A minibinder against a bacterial OmpH family protein

The starting design is a 74-residue minibinder that lays its first helix, the following loop and several strands against a mostly helical site. The target is an OmpH family outer membrane protein from a Gammaproteobacteria bacterium.

Target sequence: MKNFTSGIWIMLSLALSLAAAPASASDFKIGYVNAARLIKEAPQALAASKKLEKEFAPRKKKLDASRAKIKKLEADLEKNALVMKEDARAKKEKELANLQRDWKRERAEVQEDYNVRRNEEIAKLEQEVYKAIVKHGEENKYDLIVRSDLILYANQKSDITDAILKRLGKK

Starting binder: GVEIDEYAYQLWKEFMNGLFNDPDDDEEFFVQEDEDGNRVVFVFVKDDDGEFVLDKIIIRDPDGNLIETIDVDD

In silico complex, binder last:
Amino acid sequence: MKNFTSGIWIMLSLALSLAAAPASASDFKIGYVNAARLIKEAPQALAASKKLEKEFAPRKKKLDASRAKIKKLEADLEKNALVMKEDARAKKEKELANLQRDWKRERAEVQEDYNVRRNEEIAKLEQEVYKAIVKHGEENKYDLIVRSDLILYANQKSDITDAILKRLGKK
Amino acid sequence: GVEIDEYAYQLWKEFMNGLFNDPDDDEEFFVQEDEDGNRVVFVFVKDDDGEFVLDKIIIRDPDGNLIETIDVDD
């Protein structure tokens, strides 16, 4: 083991071979997503809509039946008012006014409740979309993914919306 | 004031509505929750051009009791 002089020259050679390897330039990878389109087109959106329809179907059926009753009474009054006794017409007009008021109140109540539930379902869908975006970004080594409504310009190649839709469609 | 989250409103409009999609309906409701858990109801009505404009804001506590109605002067 007599390499004292060789050790110095090996170290100098190593120092010279440390002349920089070309730095691998890697592009910063950015994607963008149309979140509104994901909410509209995701299969989970259809499932949520059908769930809400089932949940509210009994209340909607009641509203529709009340509306039909109102329309029948309106038509009866329109057709027969001139041949009715005054007190009979006044009673039916009062009945119609009461039915319309009750129907408007009930419809507003049902519609408000429905939209609260619709918001809850949209919030759940947003969480699923967020998870899909994160997973896609990690798997494909994105550095940043931005909502399209925050962007003035981007190349269409950076649009990952269709890829996210495919991921959401696989369950 | 109480302000609508415009992005949330746009997402809400894109969500499919299988129940209240009658084209003769002239009211639209957008509901959000404020920082205290109150329900904030934005009521839109159709104007003469058929466009929805904000008519009023109804605020309910988490139990559903009316706190306030704000009429919008537009």

Every structure and binding effect described here is computed, and none is measured.

The binder's Leu11, Trp12 and Phe15 sit against a patch that includes the target's Ala36, Ile39, Arg118 and Ile122. Further along the loop, the binder's Leu19 and Phe20 flank the target's Tyr114. Binder Asp25 and Glu27 pair with target Arg107, and binder Arg39 and Arg60 with target Glu112. Each variant is built on the best design so far, called the reference, and compared with it.

Where does the variant with Q10M and G18D land relative to the reference?

Prediction: Above it. In the binder's helix, Gln10 has no steady contact, while Met10 grazes the target's Ala36. In the loop, Gly18 brushes the target's Ser49, Glu53 and Tyr114, while Asp18 finds no lasting partner. Some neighboring packing is also lost, so the contacts do not explain the gain. Both replacements are carried forward.

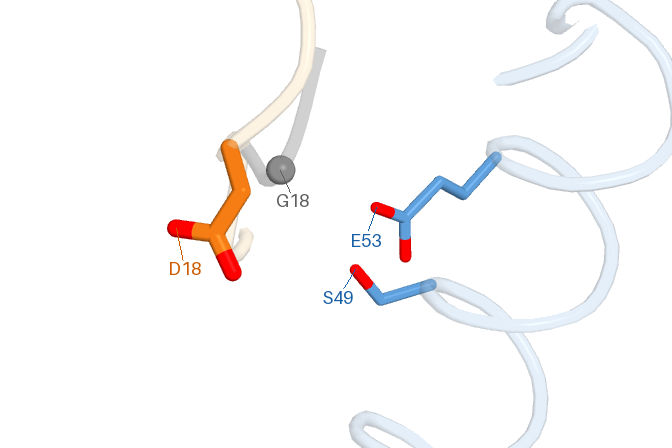
G18D near the target's Ser49 and Glu53, with the old side chain in gray, the new in orange and target residues in blue. Here and below, any dashes link polar atoms that lie close in one sampled model; the text goes by what most predictions agree on, which may be fewer bonds.

How does predicted affinity change with L11D, N17R and R60G?

Prediction: It falls sharply, and no reliable pose emerges. In the reference, the binder's Leu11 rests on the target's Glu126, Asn17 hydrogen-bonds to the target's Tyr114, and Arg60, on the third strand, pairs with the target's Glu112. Aspartate would put one acid beside another, and glycine cannot form a salt bridge, but any of the three could be responsible.

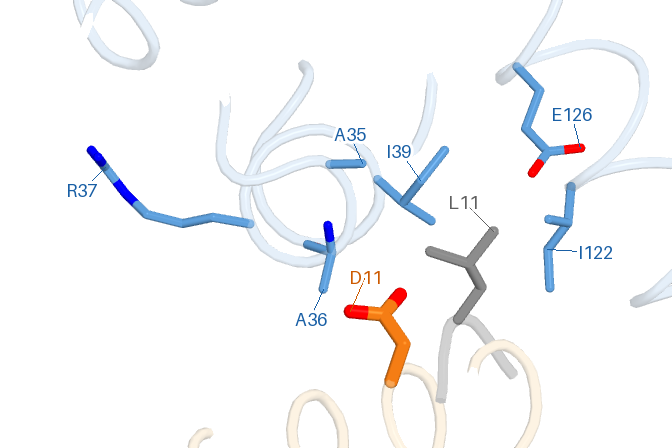
L11D laid onto the earlier design's pose, among the target's Ala35, Ala36, Arg37, Ile39, Ile122 and Glu126.

Is a colleague right that Y7L with E27Y binds more poorly than the reference?

Prediction: Yes, far more poorly, with no trustworthy pose. The binder's helical Tyr7 had leaned on the target's Arg147 and Asp149, while Glu27, on the first strand, lightly touched the target's Lys104, Arg107 and Gln111. Losing an aromatic ring against arginine could matter, as could losing an acid near basic residues.

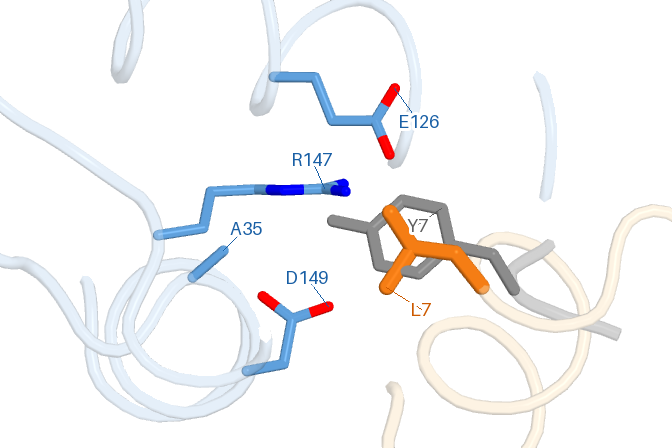
Y7L with the target's Ala35, Glu126, Arg147 and Asp149.

Would you expect W12Y, E14R and F42Y to destabilize the complex?

Prediction: Yes, severely, leaving the binder's placement uncertain. In the reference helix, Trp12 hydrogen-bonds to the target's Asn115 and lies against its Arg118, and Glu14 touches the target's Ala36. Phe42, on the binder's second strand, has no steady contact. Tyrosine may fit tryptophan's place poorly, and Arg14 may be unwelcome near the target's Lys40.

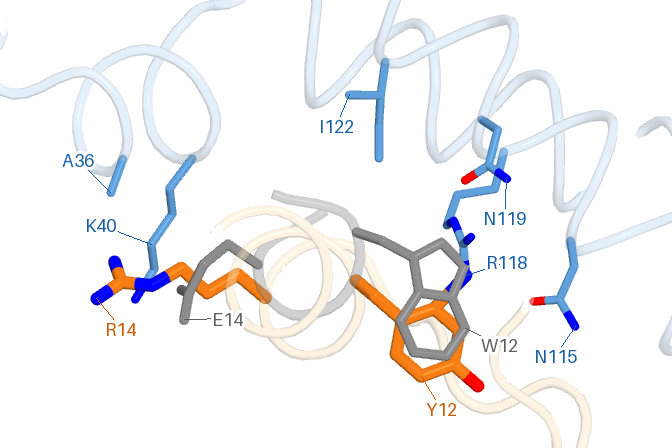
W12Y and E14R with the target's Ala36, Lys40, Asn115, Arg118, Asn119 and Ile122.

Is binding preserved, improved or reduced following M16P and L19M?

Prediction: Greatly improved. In the binder's loop, Met16 only skims the surface, whereas Pro16 settles onto the target's Ala45, Leu46 and Ser49. Met19 keeps leucine's contacts with the target's Phe56, Lys60 and Tyr114 and adds Glu53. The binder's Phe15 also gains the target's Ile39 and Leu125, while losing Ala48. Proline restricts the backbone and may hold the loop in a suitable shape, though its effect is not isolated. Both replacements join the reference.

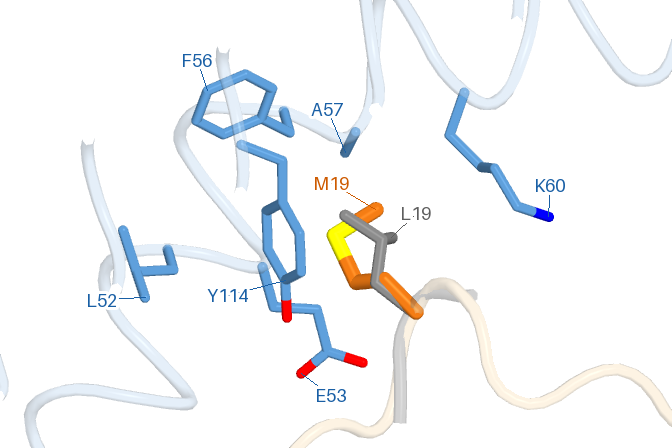
L19M among the target's Leu52, Glu53, Phe56, Ala57, Lys60 and Tyr114.

On a budget that covers only improved binders, does L11N with F15L and R39K qualify?

Prediction: It doesn't; binding drops steeply and no dependable pose is found. The binder's Leu11 and Phe15 had shared a largely hydrophobic patch around the target's Ile39 and Ile122, which polar asparagine and smaller leucine probably cover less well. On the binder's second strand, lysine keeps Arg39's charge but might not reproduce its pairing with the target's Glu112.

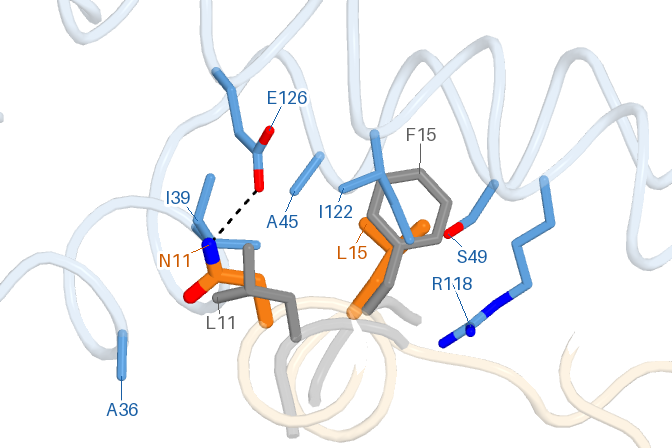
F15L and L11N with the target's Ala36, Ile39, Ala45, Ser49, Arg118, Ile122 and Glu126.

Where does Y7I with R60E land relative to the reference?

Prediction: Far below it. The pose shifts, and binder position 7 leaves the target's Ala35 and Arg147 for Glu126, Val129 and Tyr130. The binder's Glu60 loses arginine's salt bridge to the target's Glu112, as expected for a reversed charge. The hydrogen bond from binder Trp12 to target Asn115 also disappears.

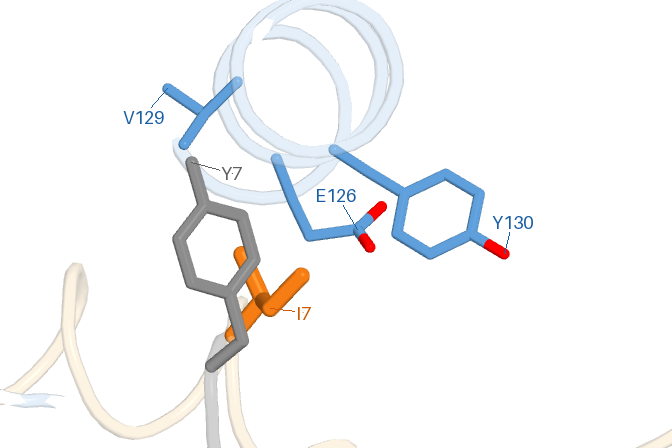
Y7I with the target's Glu126, Val129 and Tyr130, the old binder laid onto the new pose.

What happens to predicted affinity with P16D and R60Y?

Prediction: It falls a long way. The binder's Asp16 just reaches the target's Ser49, giving up proline's seat on Ala45 and Leu46, a nonpolar surface with little to offer a charge. The binder's Tyr60 makes no steady contact, so the salt bridge to the target's Glu112 goes too. Either loss could account for the drop.

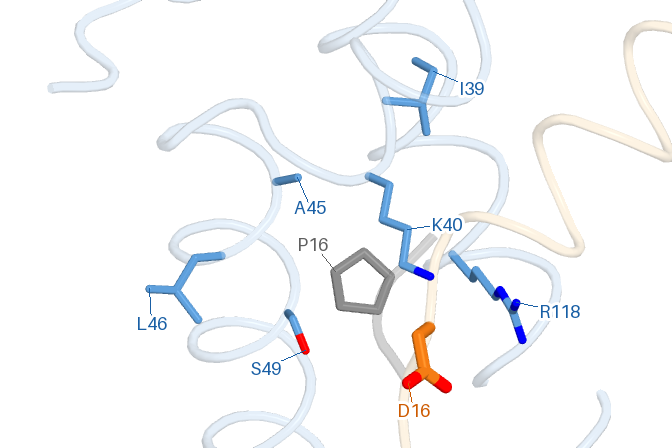
P16D with the target's Ile39, Lys40, Ala45, Leu46, Ser49 and Arg118.

Is it true that L11V with R39I binds more poorly than the reference?

Prediction: Yes, it is weaker. The binder's Val11 touches the target's Ala36 and Ile39 but no longer reaches Ile122 or Glu126, suggesting that length matters along with hydrophobicity. The binder's Ile39 trades arginine's salt bridge with the target's Glu112 for a faint touch on Val116. A new salt bridge from binder Glu14 to target Lys40 evidently does not compensate.

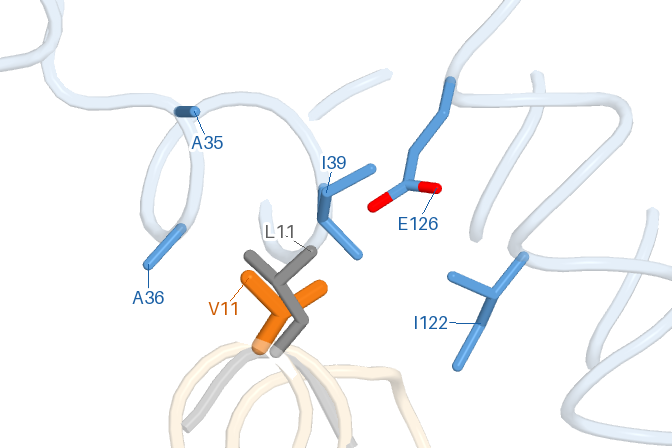
L11V with the target's Ala35, Ala36, Ile39, Ile122 and Glu126.

Are F15V and D24E likely to destabilize the complex?

Prediction: Yes, substantially. The binder's Val15 keeps the backbone hydrogen bond to the target's Arg118 and packing on Ile122, but loses the ring's reach to Ile39, Ala45 and Leu125. Binder position 24, also in the loop, loses only a marginal touch on the target's Lys71. The underfilled hydrophobic patch is the likelier cause.

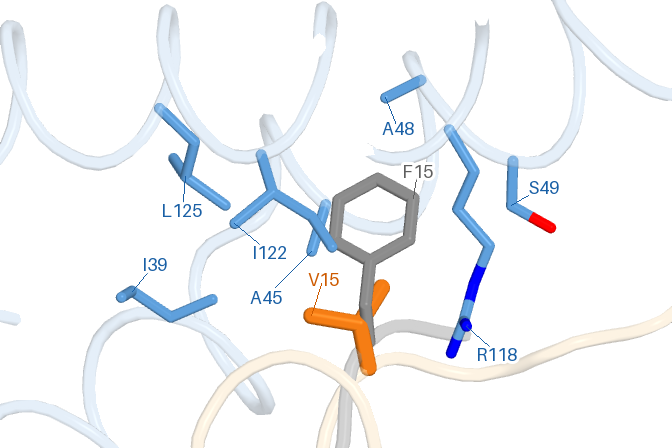
F15V among the target's Ile39, Ala45, Ala48, Ser49, Arg118, Ile122 and Leu125.

Do E14R and N17F preserve, improve or reduce binding?

Prediction: They reduce it greatly. The binder's Arg14 only brushes the target's Ala36 and like-charged Lys40. Its Phe17 lies against the target's Glu53, abandoning asparagine's hydrogen bond to Tyr114 and packing on Arg118. A phenyl ring cannot supply that bond, which may be part of the cost.

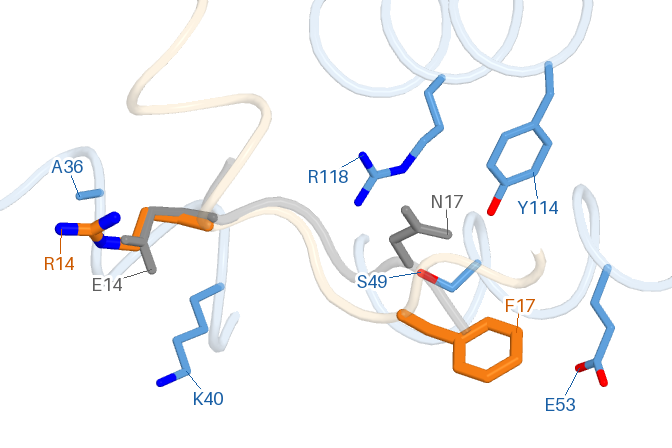
N17F and E14R with the target's Ala36, Lys40, Ser49, Glu53, Tyr114 and Arg118.

If only improvements are worth making, does E14Q with E27Y qualify?

Prediction: It doesn't; binding goes down. The binder's Gln14 keeps contact with the target's Ala36 and adds Ile39, but carries no charge. Its Tyr27 loses glutamate's salt bridge and backbone hydrogen bond to the target's Arg107. Both replacements remove an acid near a basic target residue, a plausible shared penalty.

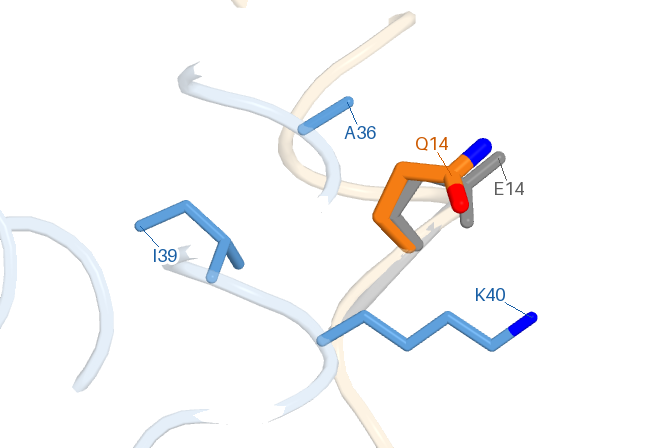
E14Q with the target's Ala36, Ile39 and Lys40.

Where does E14D with N17L stand against the reference?

Prediction: Below it. The binder's shorter Asp14 comes off the target's Ala36 and only grazes Lys40. Its Leu17 packs on the target's Leu46 and Ser49 instead of hydrogen-bonding to Tyr114. As with phenylalanine, new packing may be a poor exchange for that polar contact.

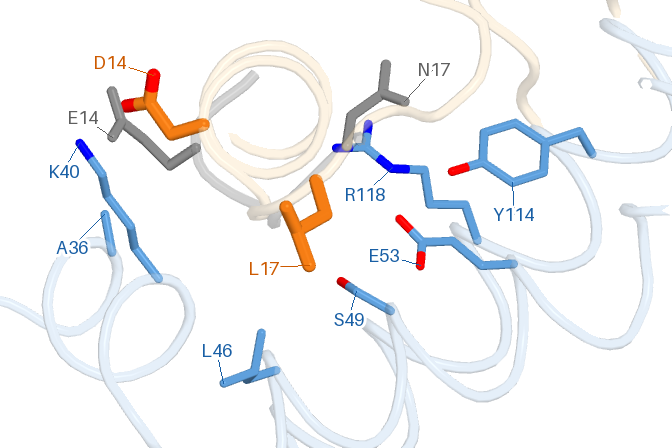
N17L and E14D with the target's Ala36, Lys40, Leu46, Ser49, Glu53, Tyr114 and Arg118.

How does predicted affinity respond to E3R, M19L and D25E?

Prediction: It rises. Binder position 3, near the start of the chain, has no steady contact before or after. The restored Leu19 keeps the target's Phe56, Lys60 and Tyr114 but drops Glu53, and the loop's Glu25 pairs with the target's Arg107 as aspartate did. Binder Pro16 gains a backbone hydrogen bond to target Arg118, while other contacts fade, so the source of the gain is unclear. All three replacements are kept.

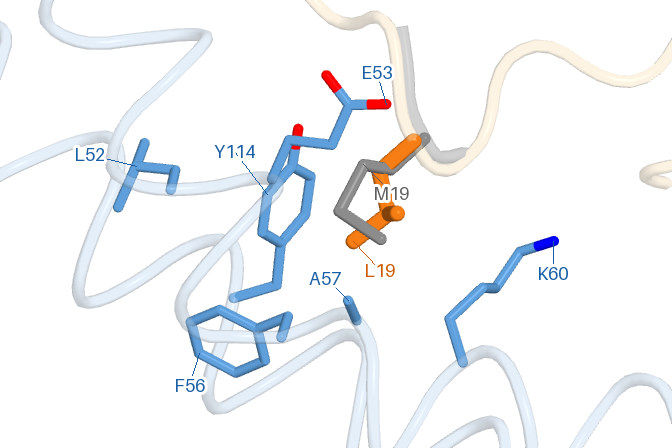
M19L among the target's Leu52, Glu53, Phe56, Ala57, Lys60 and Tyr114.

Would a colleague be right that E14Q with E25D binds more poorly than the reference?

Prediction: Yes, binding weakens. The binder's Gln14 still touches the target's Ala36, and its Asp25 still pairs with the target's Arg107. Elsewhere, binder Leu11 loses target Ile122, and the bond from Pro16 to the target's Arg118 vanishes. The lost charge at 14 or the shorter acid at 25 might contribute, but the local contacts do not tell them apart.

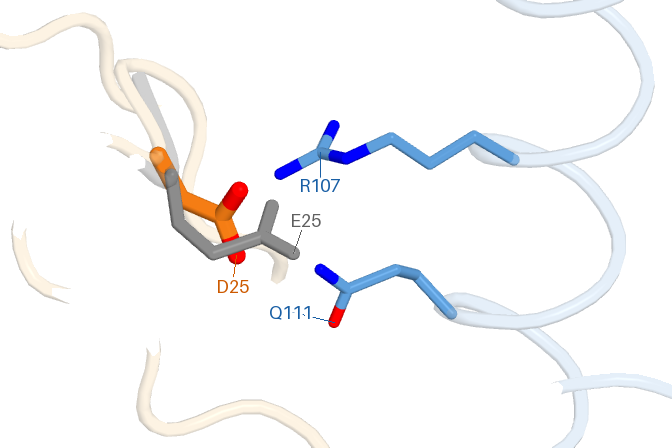
E25D with the target's Arg107 and Gln111.

The best design overall carries E3R, Q10M, M16P, G18D and D25E. It is predicted to bind far better than the start, with a confidently modelled interface.

Final binder: GVRIDEYAYMLWKEFPNDLFNDPDEDEEFFVQEDEDGNRVVFVFVKDDDGEFVLDKIIIRDPDGNLIETIDVDD

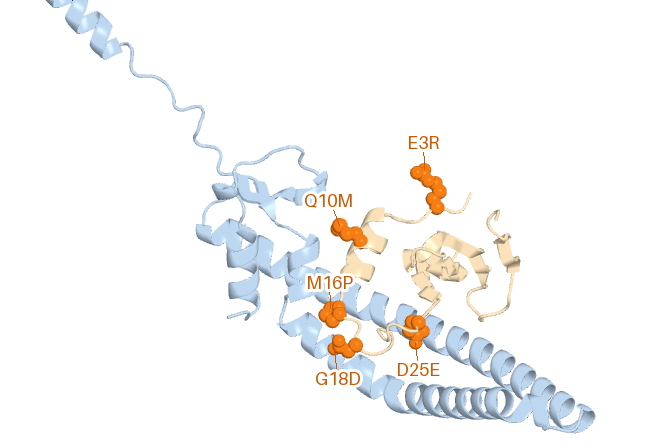
The final complex, with the target in pale blue, the binder in pale orange and side chains that differ from the start as orange spheres.

What does this target want? Every variant combines replacements, so lessons about single positions are inferences. The predictions favor substantial hydrophobic side chains, Leu11 and Phe15, over the target's Ile39 and Ile122, with compact Pro16 on the target's Ala45. They favor the binder's aromatic Tyr7 and Trp12 against the target's Arg147 and Arg118, glutamate at 14, and Asn17 bonded to the target's Tyr114. Binder position 19 accepts leucine or methionine. Its neighbor Phe20 and the strand residues Phe29, Val31 and Val41 also carry the interface but are untested.

The predictions also favor matched charges: acids at binder positions 25 to 27 facing the target's Arg107, and arginines at 39 and 60 facing its Glu112. They argue against shrinking the side chains at 11 and 15, putting polar groups at 11 or a charge at 16, trading the hydrogen bond at 17 for hydrophobic bulk, and giving up those salt bridges.